# Nanobody design against the transcriptional antiterminator Rof

Target, Rof from Gammaproteobacteria: MSSNDYQPISCDLHSEYELLAMHRKPVTVQYLDDQGAEQHFQGIIKDLVTRDGAEYMQLEGEDGTLEVRLDRIERVRKH

Starting nanobody, numbered sequentially along the chain: QVQLQESGGGLVQPGGSLRLSCAASGRDDSIYEEGWFRQAPGKGREFVASITGSLGSTDYTDSVKGRFTISRDNAKNTMYLQMNNLKPEDTATYYCARDDWLSASGEFDEDAHWGQGTQVTVSS

Predicted structure:
């Protein structure tokens, strides 16, 4: 696990993600994977967690789950 | 699709004020990026002001800080730009824009929704 390079997102953006989690509406998250490739995931935000000095978004969708570092999320849209 | 309609433009003397409105219809989405851009003749479209997300965080280009105020009325699905102490350099077509994505960078996407524009002319 390489969380020592985590770049905290702004407080305003973090608060927006918290509100999205509270609404429990399906979202699409566009993010960069470990190899820097753009990926998309559709699901419901289950939680925002802090682990090993980094922050993560946990999502559940029909085809599985995703955990993504907040600083690798490029954009989020509600459905 | 969301549809955007600007109003409130016109001709005003330097030092005057105008209030632009941008009424949005279609999507009932509580989280989005909204903003104003302007384009003077012969120039590119430039960022003026934005209001972002459910919290309504605002941003302004330096040349309008202290003179322009962006706001929104979510009940009317309308965004406003209050423009005070107008200068000839503020003369431009003003466009409202809305992005369905909450972007980590704060930038509007290429496929954001745009209005048709409203003319603001500040004439000495």
């Amino acid at each position: 696990m390489s969380s020592n390079d985590y770049q905290p997102i702004s407080c305003d953006l973090h608060s927006e993600y918290e509100l999205l989690a509270m609404h429990r509406k399906p979202v699409t998250v566009q993010y960069l994977d470990d190899q820097g490739a753009e990926q998309h995931f559709q699901g419901i935000i289950k939680d925002l967690v802090t682990r090993d000095g980094a922050e993560y978004m946990q999502l559940e969708g029909e085809d599985g789950t995703l955990e993504v570092r907040l600083d690798r999320i490029e954009r989020v849209r509600k459905h | 699709q969301v549809q955007l309609q600007e109003s409130g433009g016109g001709l005003v003397q330097p030092g005057g004020s105008l209030r632009l409105s941008c009424a949005a219809s279609g999507r009932d989405d509580s989280i989005y990026e909204e903003g104003w851009f302007r384009q003077a003749p012969g120039k590119g479209r430039e960022f003026v002001a934005s209001i972002t997300g459910s919290l309504g965080s605002t941003d302004y280009t330096d040349s309008v800080k202290g003179r322009f105020t962006i706001s929104r009325d979510n009940a009317k699905n309308t965004m406003y730009l209050q423009m005070n102490n107008l200068k000839p350099e503020d003369t431009a077509t003003y466009y409202c824009a809305r992005d369905d994505w909450l972007s980590a960078s704060g930038e509007f996407d290429e496929d954001a929704h745009w209005g048709q524009g409203t003319q603001v002319t500040v004439s000495s």

All structures here were predicted, and every verdict on binding was computed from their interfaces rather than measured.

## 1. R27→K, L55→Y

Nanobody R27, in CDR1, had no stable contact, while L55 in CDR2 lay against Rof's helical S15, E16 and L19. The calculation rated this candidate level with the start, which remained the working design. K27 stayed unengaged and Y55 kept leucine's contacts, including a backbone hydrogen bond to Rof E16, suggesting room for a ring.

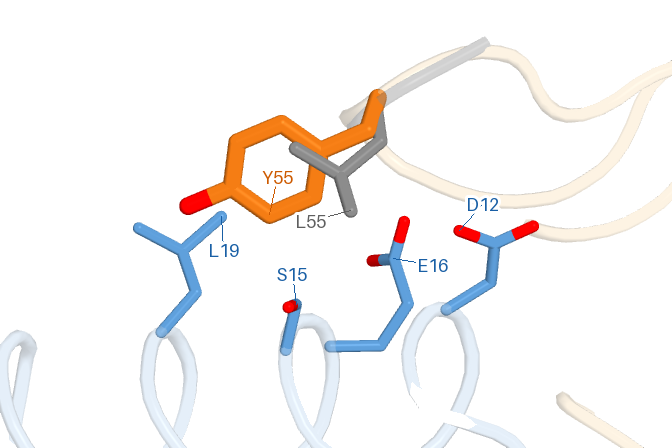
L55→Y beside Rof S15, E16 and L19, with the old side chain gray, the new one orange and target residues blue. Dashes in these pictures mark polar contacts in a single prediction; a bond that most other predictions lack is treated as absent in the text.

## 2. G56→N, W101→Y

G56 grazed Rof E16, and W101 in CDR3 covered Rof's strand residues T28, R75, V76 and R77. The pair was predicted to diminish binding sharply and was dropped. N56 found no partner, and Y101 reached only the two arginines. The smaller ring may cover too little of the sheet, though losing glycine's flexibility could also matter.

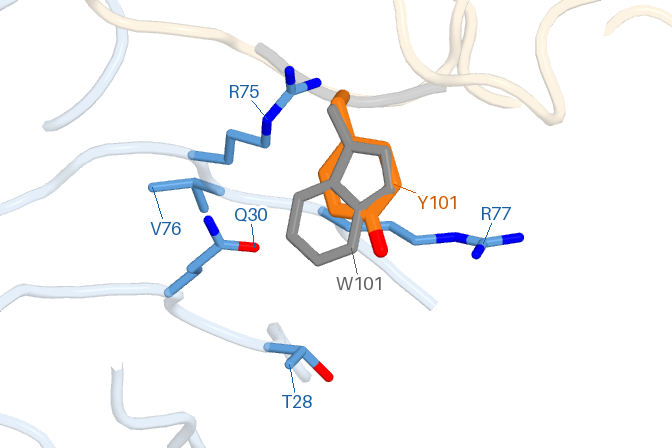
W101→Y with Rof T28, R75, V76 and R77.

## 3. I31→F, S54→L, D109→S

I31 touched Rof L20 and K78, S54 made a backbone hydrogen bond to Rof E16, and D109 formed a salt bridge with Rof R75. The calculation favored this candidate, which became the working design. L54 kept the bond and added packing on Rof L19 and H23, while nanobody Y32 reached Rof L20. This nonpolar coverage of the helix perhaps outweighed the loss of the salt bridge and the faint contacts of F31 and S109.

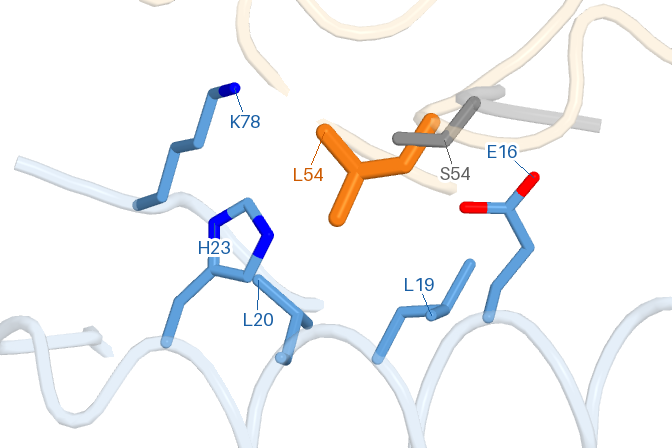
S54→L with Rof E16, L19, L20 and H23.

## 4. L102→W, S103→R, A104→N

L102 rested on Rof L13 and E16, and S103 brushed Rof E74 and R75. The backbones of L102 and A104 hydrogen-bonded to those of Rof V76 and E74, respectively. The swaps were strongly disfavored by the calculation and discarded. No reliable pose emerged, so it is only a guess that three larger side chains crowded the backbone pairing.

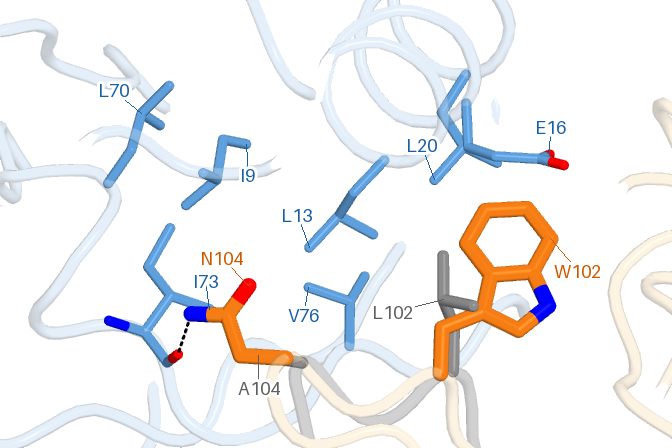
L102→W and A104→N near Rof L13, E16, I73 and V76.

## 5. G53→P, L54→K, D100→S

G53 skimmed Rof E16, L54 met Rof E16, L19 and H23, and D100 leaned on Rof R77. Predicted binding fell steeply, leaving the working design unchanged. S100 still touched the arginine, but K54 kept only Rof L19 and put a positive charge near Rof K78. Repulsion is a plausible cause, as is a loop stiffened by proline.

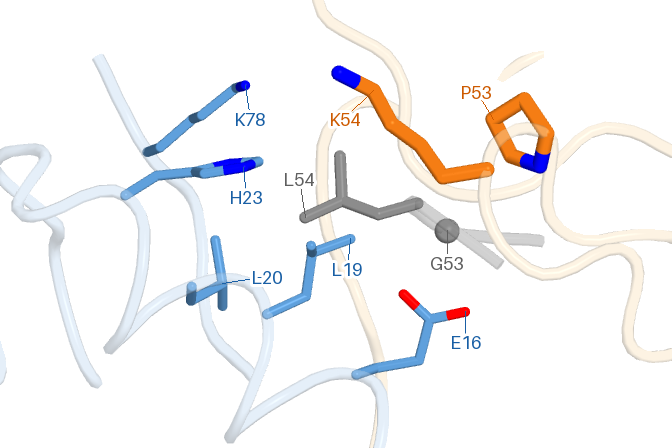
L54→K and G53→P with Rof E16, L19, H23 and K78.

## 6. S30→D, S57→N, L102→V

S30 and S57 made only glancing contact with Rof K78 and D12, respectively, while L102 sat on Rof L13 and E16. The combination was predicted to boost binding, and all three swaps were carried forward.

Nanobody D30 and D29 both formed salt bridges with Rof K78, and F31 settled onto Rof L20 and V76. N57 hydrogen-bonded to Rof E16 and the backbone of Rof D12. V102 gave up leucine's packing but kept its backbone bond to Rof V76. The added charge pairing and hydrogen bonds probably more than made up for the lost packing.

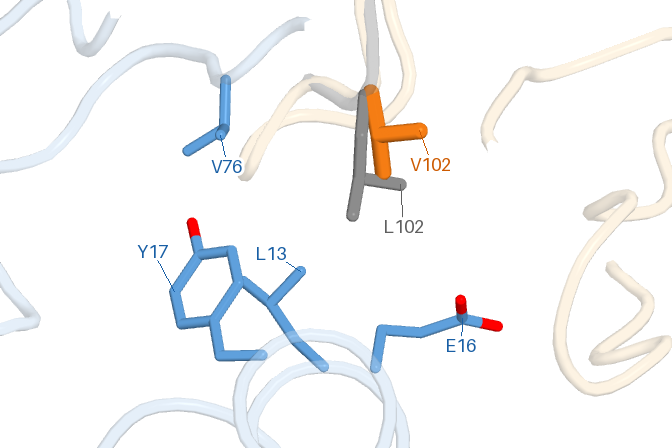
L102→V with Rof L13, E16, Y17 and V76.

## 7. D30→E, F31→P, T52→K

D30 paired with Rof K78, F31 touched Rof L20 and V76 through K78, and T52 hydrogen-bonded to Rof E16. The calculation heavily disfavored the candidate, and it was set aside. P31 lost its contacts, and both salt bridges to the lysine vanished. E30 and K52 hardly reached their oppositely charged partners, suggesting that charge helps only with suitable geometry.

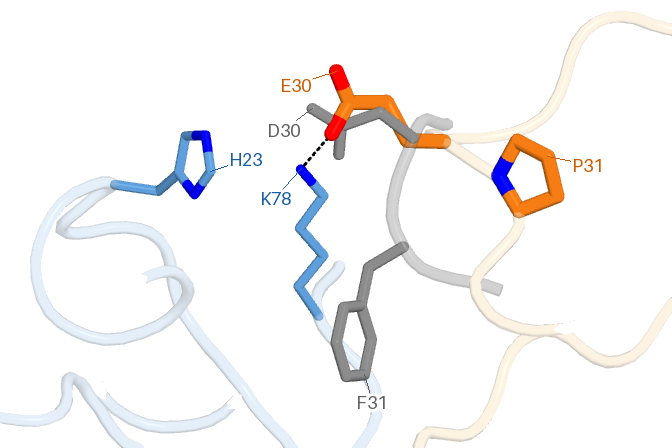
F31→P and D30→E near Rof H23 and K78, with the old binder overlaid on the new pose.

## 8. D29→N, D30→I, F31→L

Both aspartates had bridged to Rof K78, beside the F31 ring. Replacing all three was predicted to diminish binding greatly, so the working design stood. N29 was unengaged, I30 merely rested against the lysine, and L31 retained only Rof L20. CDR1 had lost both charge pairing and aromatic coverage, and either could explain the drop.

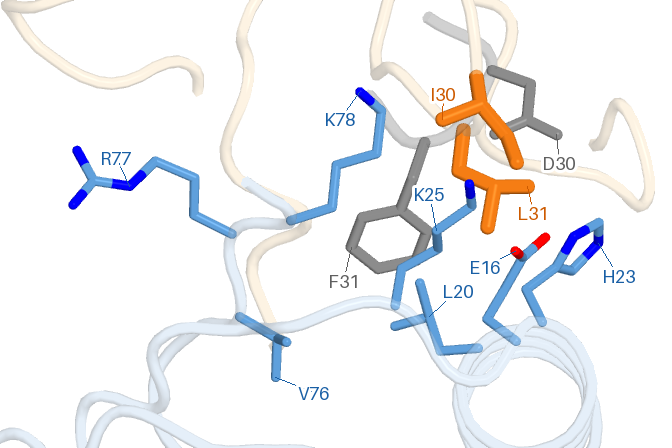
F31→L and D30→I with Rof L20, V76, R77 and K78.

## 9. D30→N, F31→I, A104→R

This candidate changed D30 and F31, both on Rof K78, along with A104, whose backbone bonded to Rof E74. It was disfavored by the calculation and not kept. R104 preserved that bond and reached Rof I9, L13 and D71. Those gains apparently could not offset a neutral N30 and an I31 that touched only Rof L20.

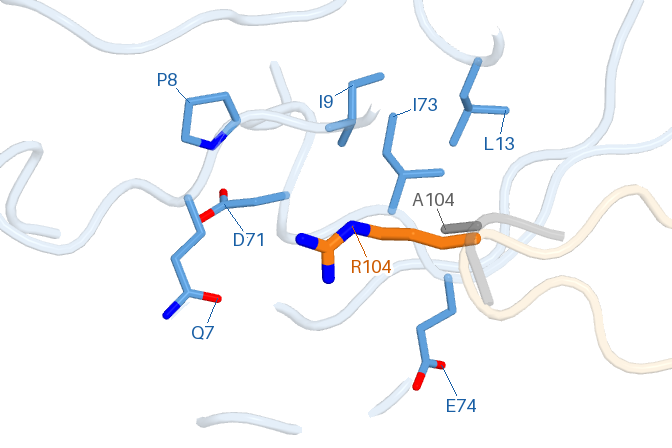
A104→R with Rof I9, L13, D71 and E74.

## 10. T52→A, D100→G, S103→K

T52 hydrogen-bonded to Rof E16, D100 now formed a salt bridge with Rof R77, and S103 lay lightly against Rof E74 and R75. A large predicted loss of binding ruled the candidate out. Alanine and glycine could not replace the two polar interactions, and K103 rested on Rof R75, where another positive charge may be unwelcome.

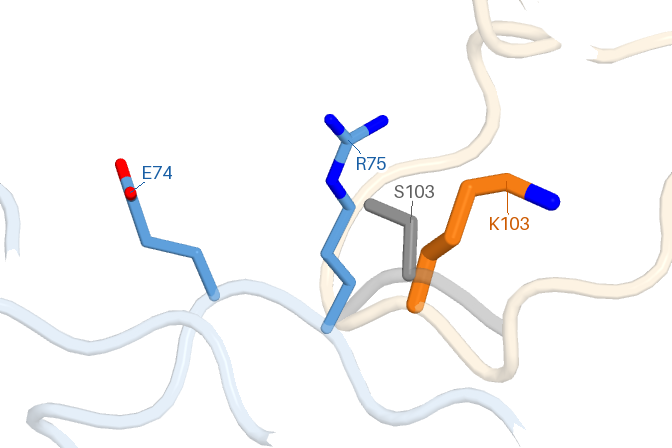
S103→K beside Rof E74 and R75.

## 11. T52→Y, S103→E, A104→D

T52 bonded to Rof E16, S103 grazed Rof E74 and R75, and A104 paired with the backbone of Rof E74. These swaps were predicted to diminish binding and were left behind. Y52 only skimmed the target, and E103 touched Rof R75 without a salt bridge. D104 met Rof L13 but lost the backbone bond, perhaps because an acid sits poorly near Rof E74.

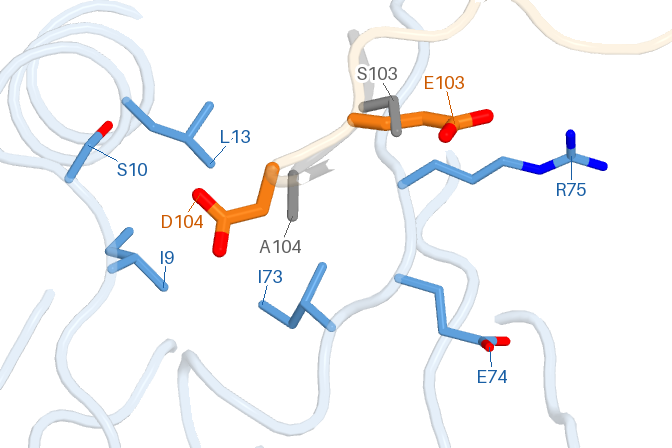
A104→D and S103→E with Rof L13, E74 and R75.

## 12. R27→M, S103→K, S109→L

R27 sat near the like-charged Rof R77, and both serines brushed Rof R75. The calculation strongly disfavored this set, and the working design was retained. M27 made no lasting contact, while K103 and L109 both packed against Rof R75. The contacts do not clearly explain so large a drop, though repulsion from K103 is possible.

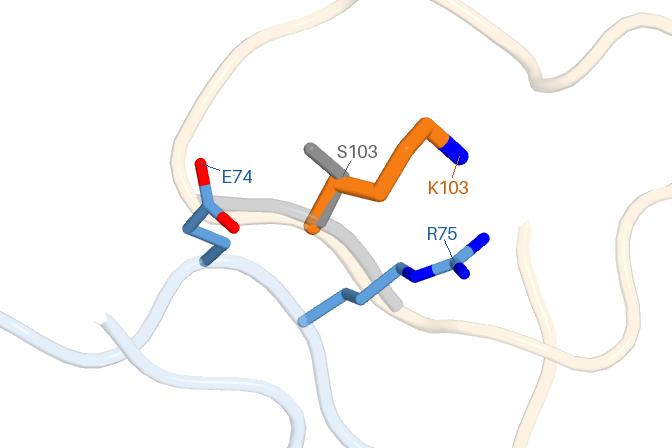
S103→K next to Rof E74 and R75.

## 13. D100→K, V102→L, S109→E

D100 bridged to Rof R77, V102 paired with the backbone of Rof V76, and S109 just reached Rof R75. Binding was predicted to diminish markedly, so none was adopted. L102 regained its helix packing and E109 formed a salt bridge with Rof R75. However, K100 faced Rof R77 with like charge, and both CDR1 salt bridges disappeared, which probably outweighed the gains.

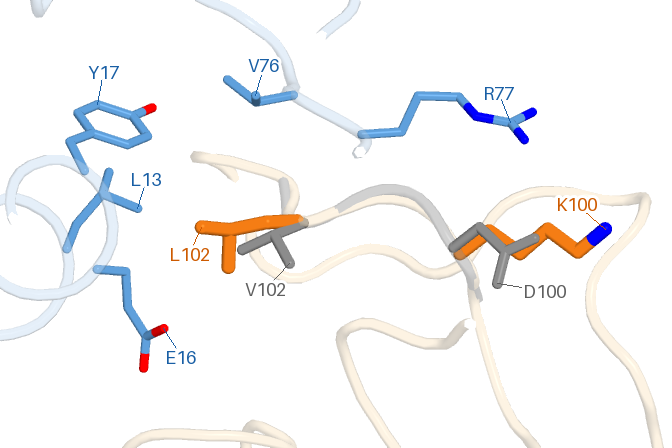
V102→L and D100→K with Rof L13, E16, Y17, V76 and R77.

## 14. D100→E, W101→H

D100 held Rof R77, and W101 spanned Rof T28 and R75 through R77. The candidate was heavily disfavored by the calculation and abandoned. It gave no trustworthy pose to inspect. As in candidate 2, shrinking the tryptophan is a suspect, but the longer acid may share the blame.

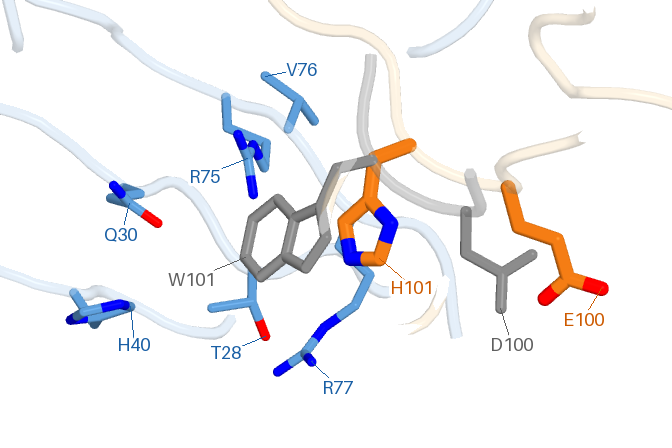
W101→H and D100→E near Rof T28, R75, V76 and R77.

## 15. D29→G, L54→I, S109→I

D29 paired with Rof K78, L54 packed on Rof L19, and S109 grazed Rof R75. Predicted binding was essentially unchanged, and the working design stayed. G29 lost the salt bridge, but I54 covered Rof L19 and H23 and bonded through its backbone to Rof E16, while I109 met Rof R75. Gains and losses may have cancelled.

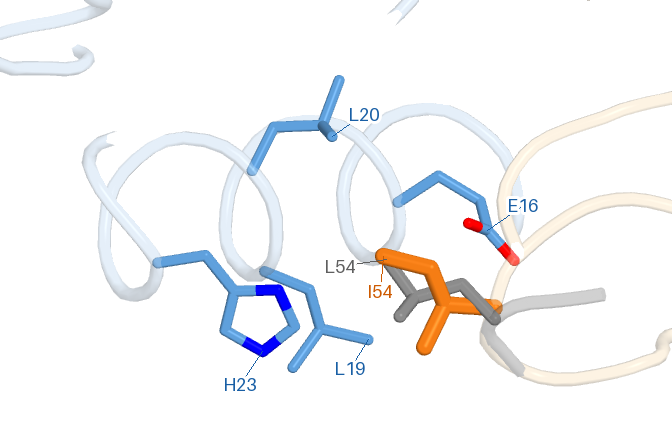
L54→I with Rof E16, L19 and H23.

## 16. D30→H, D100→Q

These aspartates formed salt bridges with Rof K78 and R77, respectively. The calculation disfavored replacing them, so both stayed. H30 had no stable contact, and Q100 made only a neutral hydrogen bond to the arginine. This basic patch seems to prefer negatively charged partners.

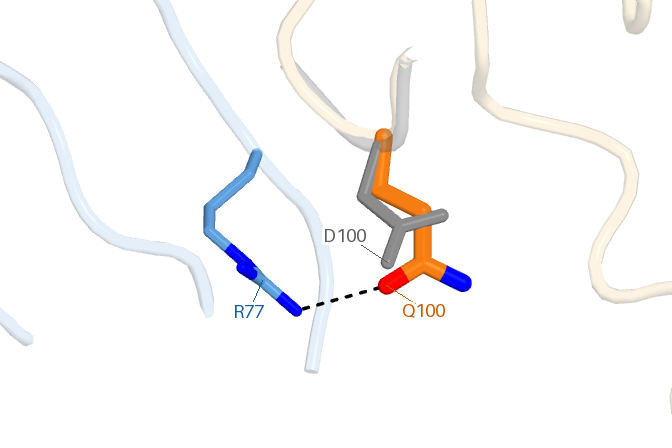
D100→Q beside Rof R77.

## 17. G106→K, E107→S

Neither CDR3 residue had a persistent contact with Rof. The two swaps were predicted to boost binding and entered the working design. K106 remained unengaged, but nanobody S107 and S103 hydrogen-bonded to Rof R75, S109 packed against it, and W101 extended to Rof Q30. The loop may have settled closer to the sheet, though neither swap was tested alone.

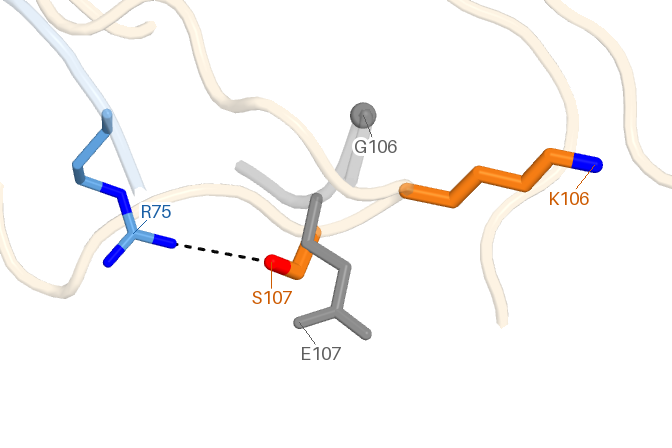
E107→S and G106→K near Rof R75.

## 18. F31→V, N57→S

F31 lay across Rof L20 and V76 through K78, and N57 hydrogen-bonded to Rof D12 and E16. The calculation strongly disfavored this pair, and it was not kept. V31 lost contact, S57 only brushed Rof D12, and nanobody T52 and D100 lost their hydrogen bond and salt bridge, respectively. The shorter side chains probably could not span the same gaps.

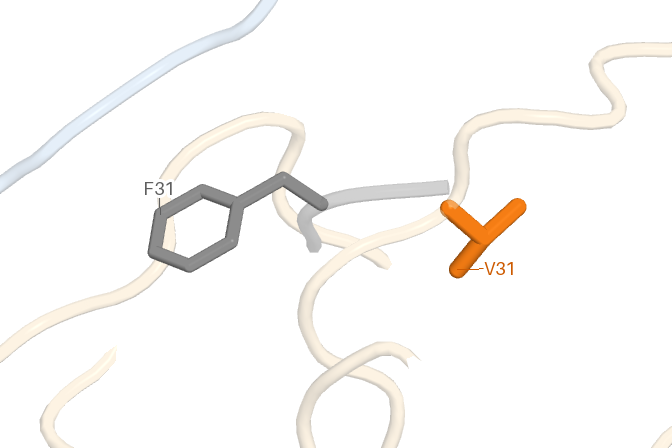
F31→V, with the old binder overlaid on the new pose and no target residue drawn.

## The best design and what Rof wants

Candidate 17 was the best overall, combining the swaps of candidates 3, 6 and 17. It was predicted to bind far better than the start, with a confidently modelled interface.

Final nanobody: QVQLQESGGGLVQPGGSLRLSCAASGRDDDFYEEGWFRQAPGKGREFVASITGLLGNTDYTDSVKGRFTISRDNAKNTMYLQMNNLKPEDTATYYCARDDWVSASKSFSEDAHWGQGTQVTVSS

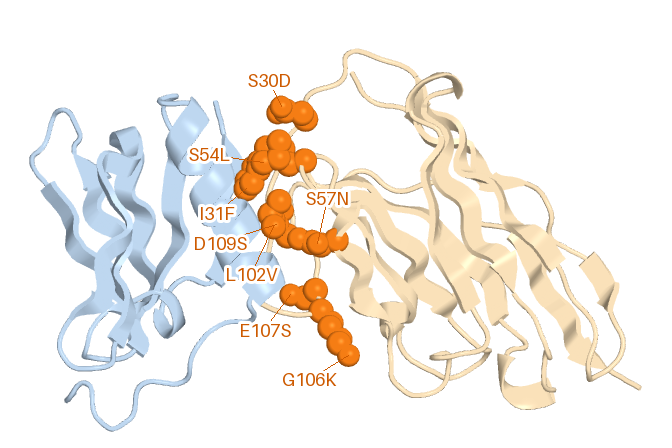
The whole final complex, with Rof pale blue, the nanobody pale orange and side chains changed from the start as orange spheres.

Because swaps came in groups, each position's preference is an inference. On Rof's basic strand, the predictions favored aspartates at nanobody positions 30 and 100, facing Rof K78 and R77, with D29 a more dispensable helper. They also favored broad rings: W101 across the sheet, and F31 between Rof L20 and the strand. Compact V102 and A104 paired their backbones with Rof V76 and E74, while serines at 103, 107 and 109 suited Rof R75.

Along Rof's helix, the predictions favored hydrophobic side chains at nanobody positions 54 and 55 over Rof L19, with polar T52 and N57 hydrogen-bonding to Rof E16 and D12. They argued against shrinking either ring, neutralizing D30 or D100, enlarging positions 102 to 104 together, or placing lysine at 54, 100 or 103, close to Rof's own positive charges.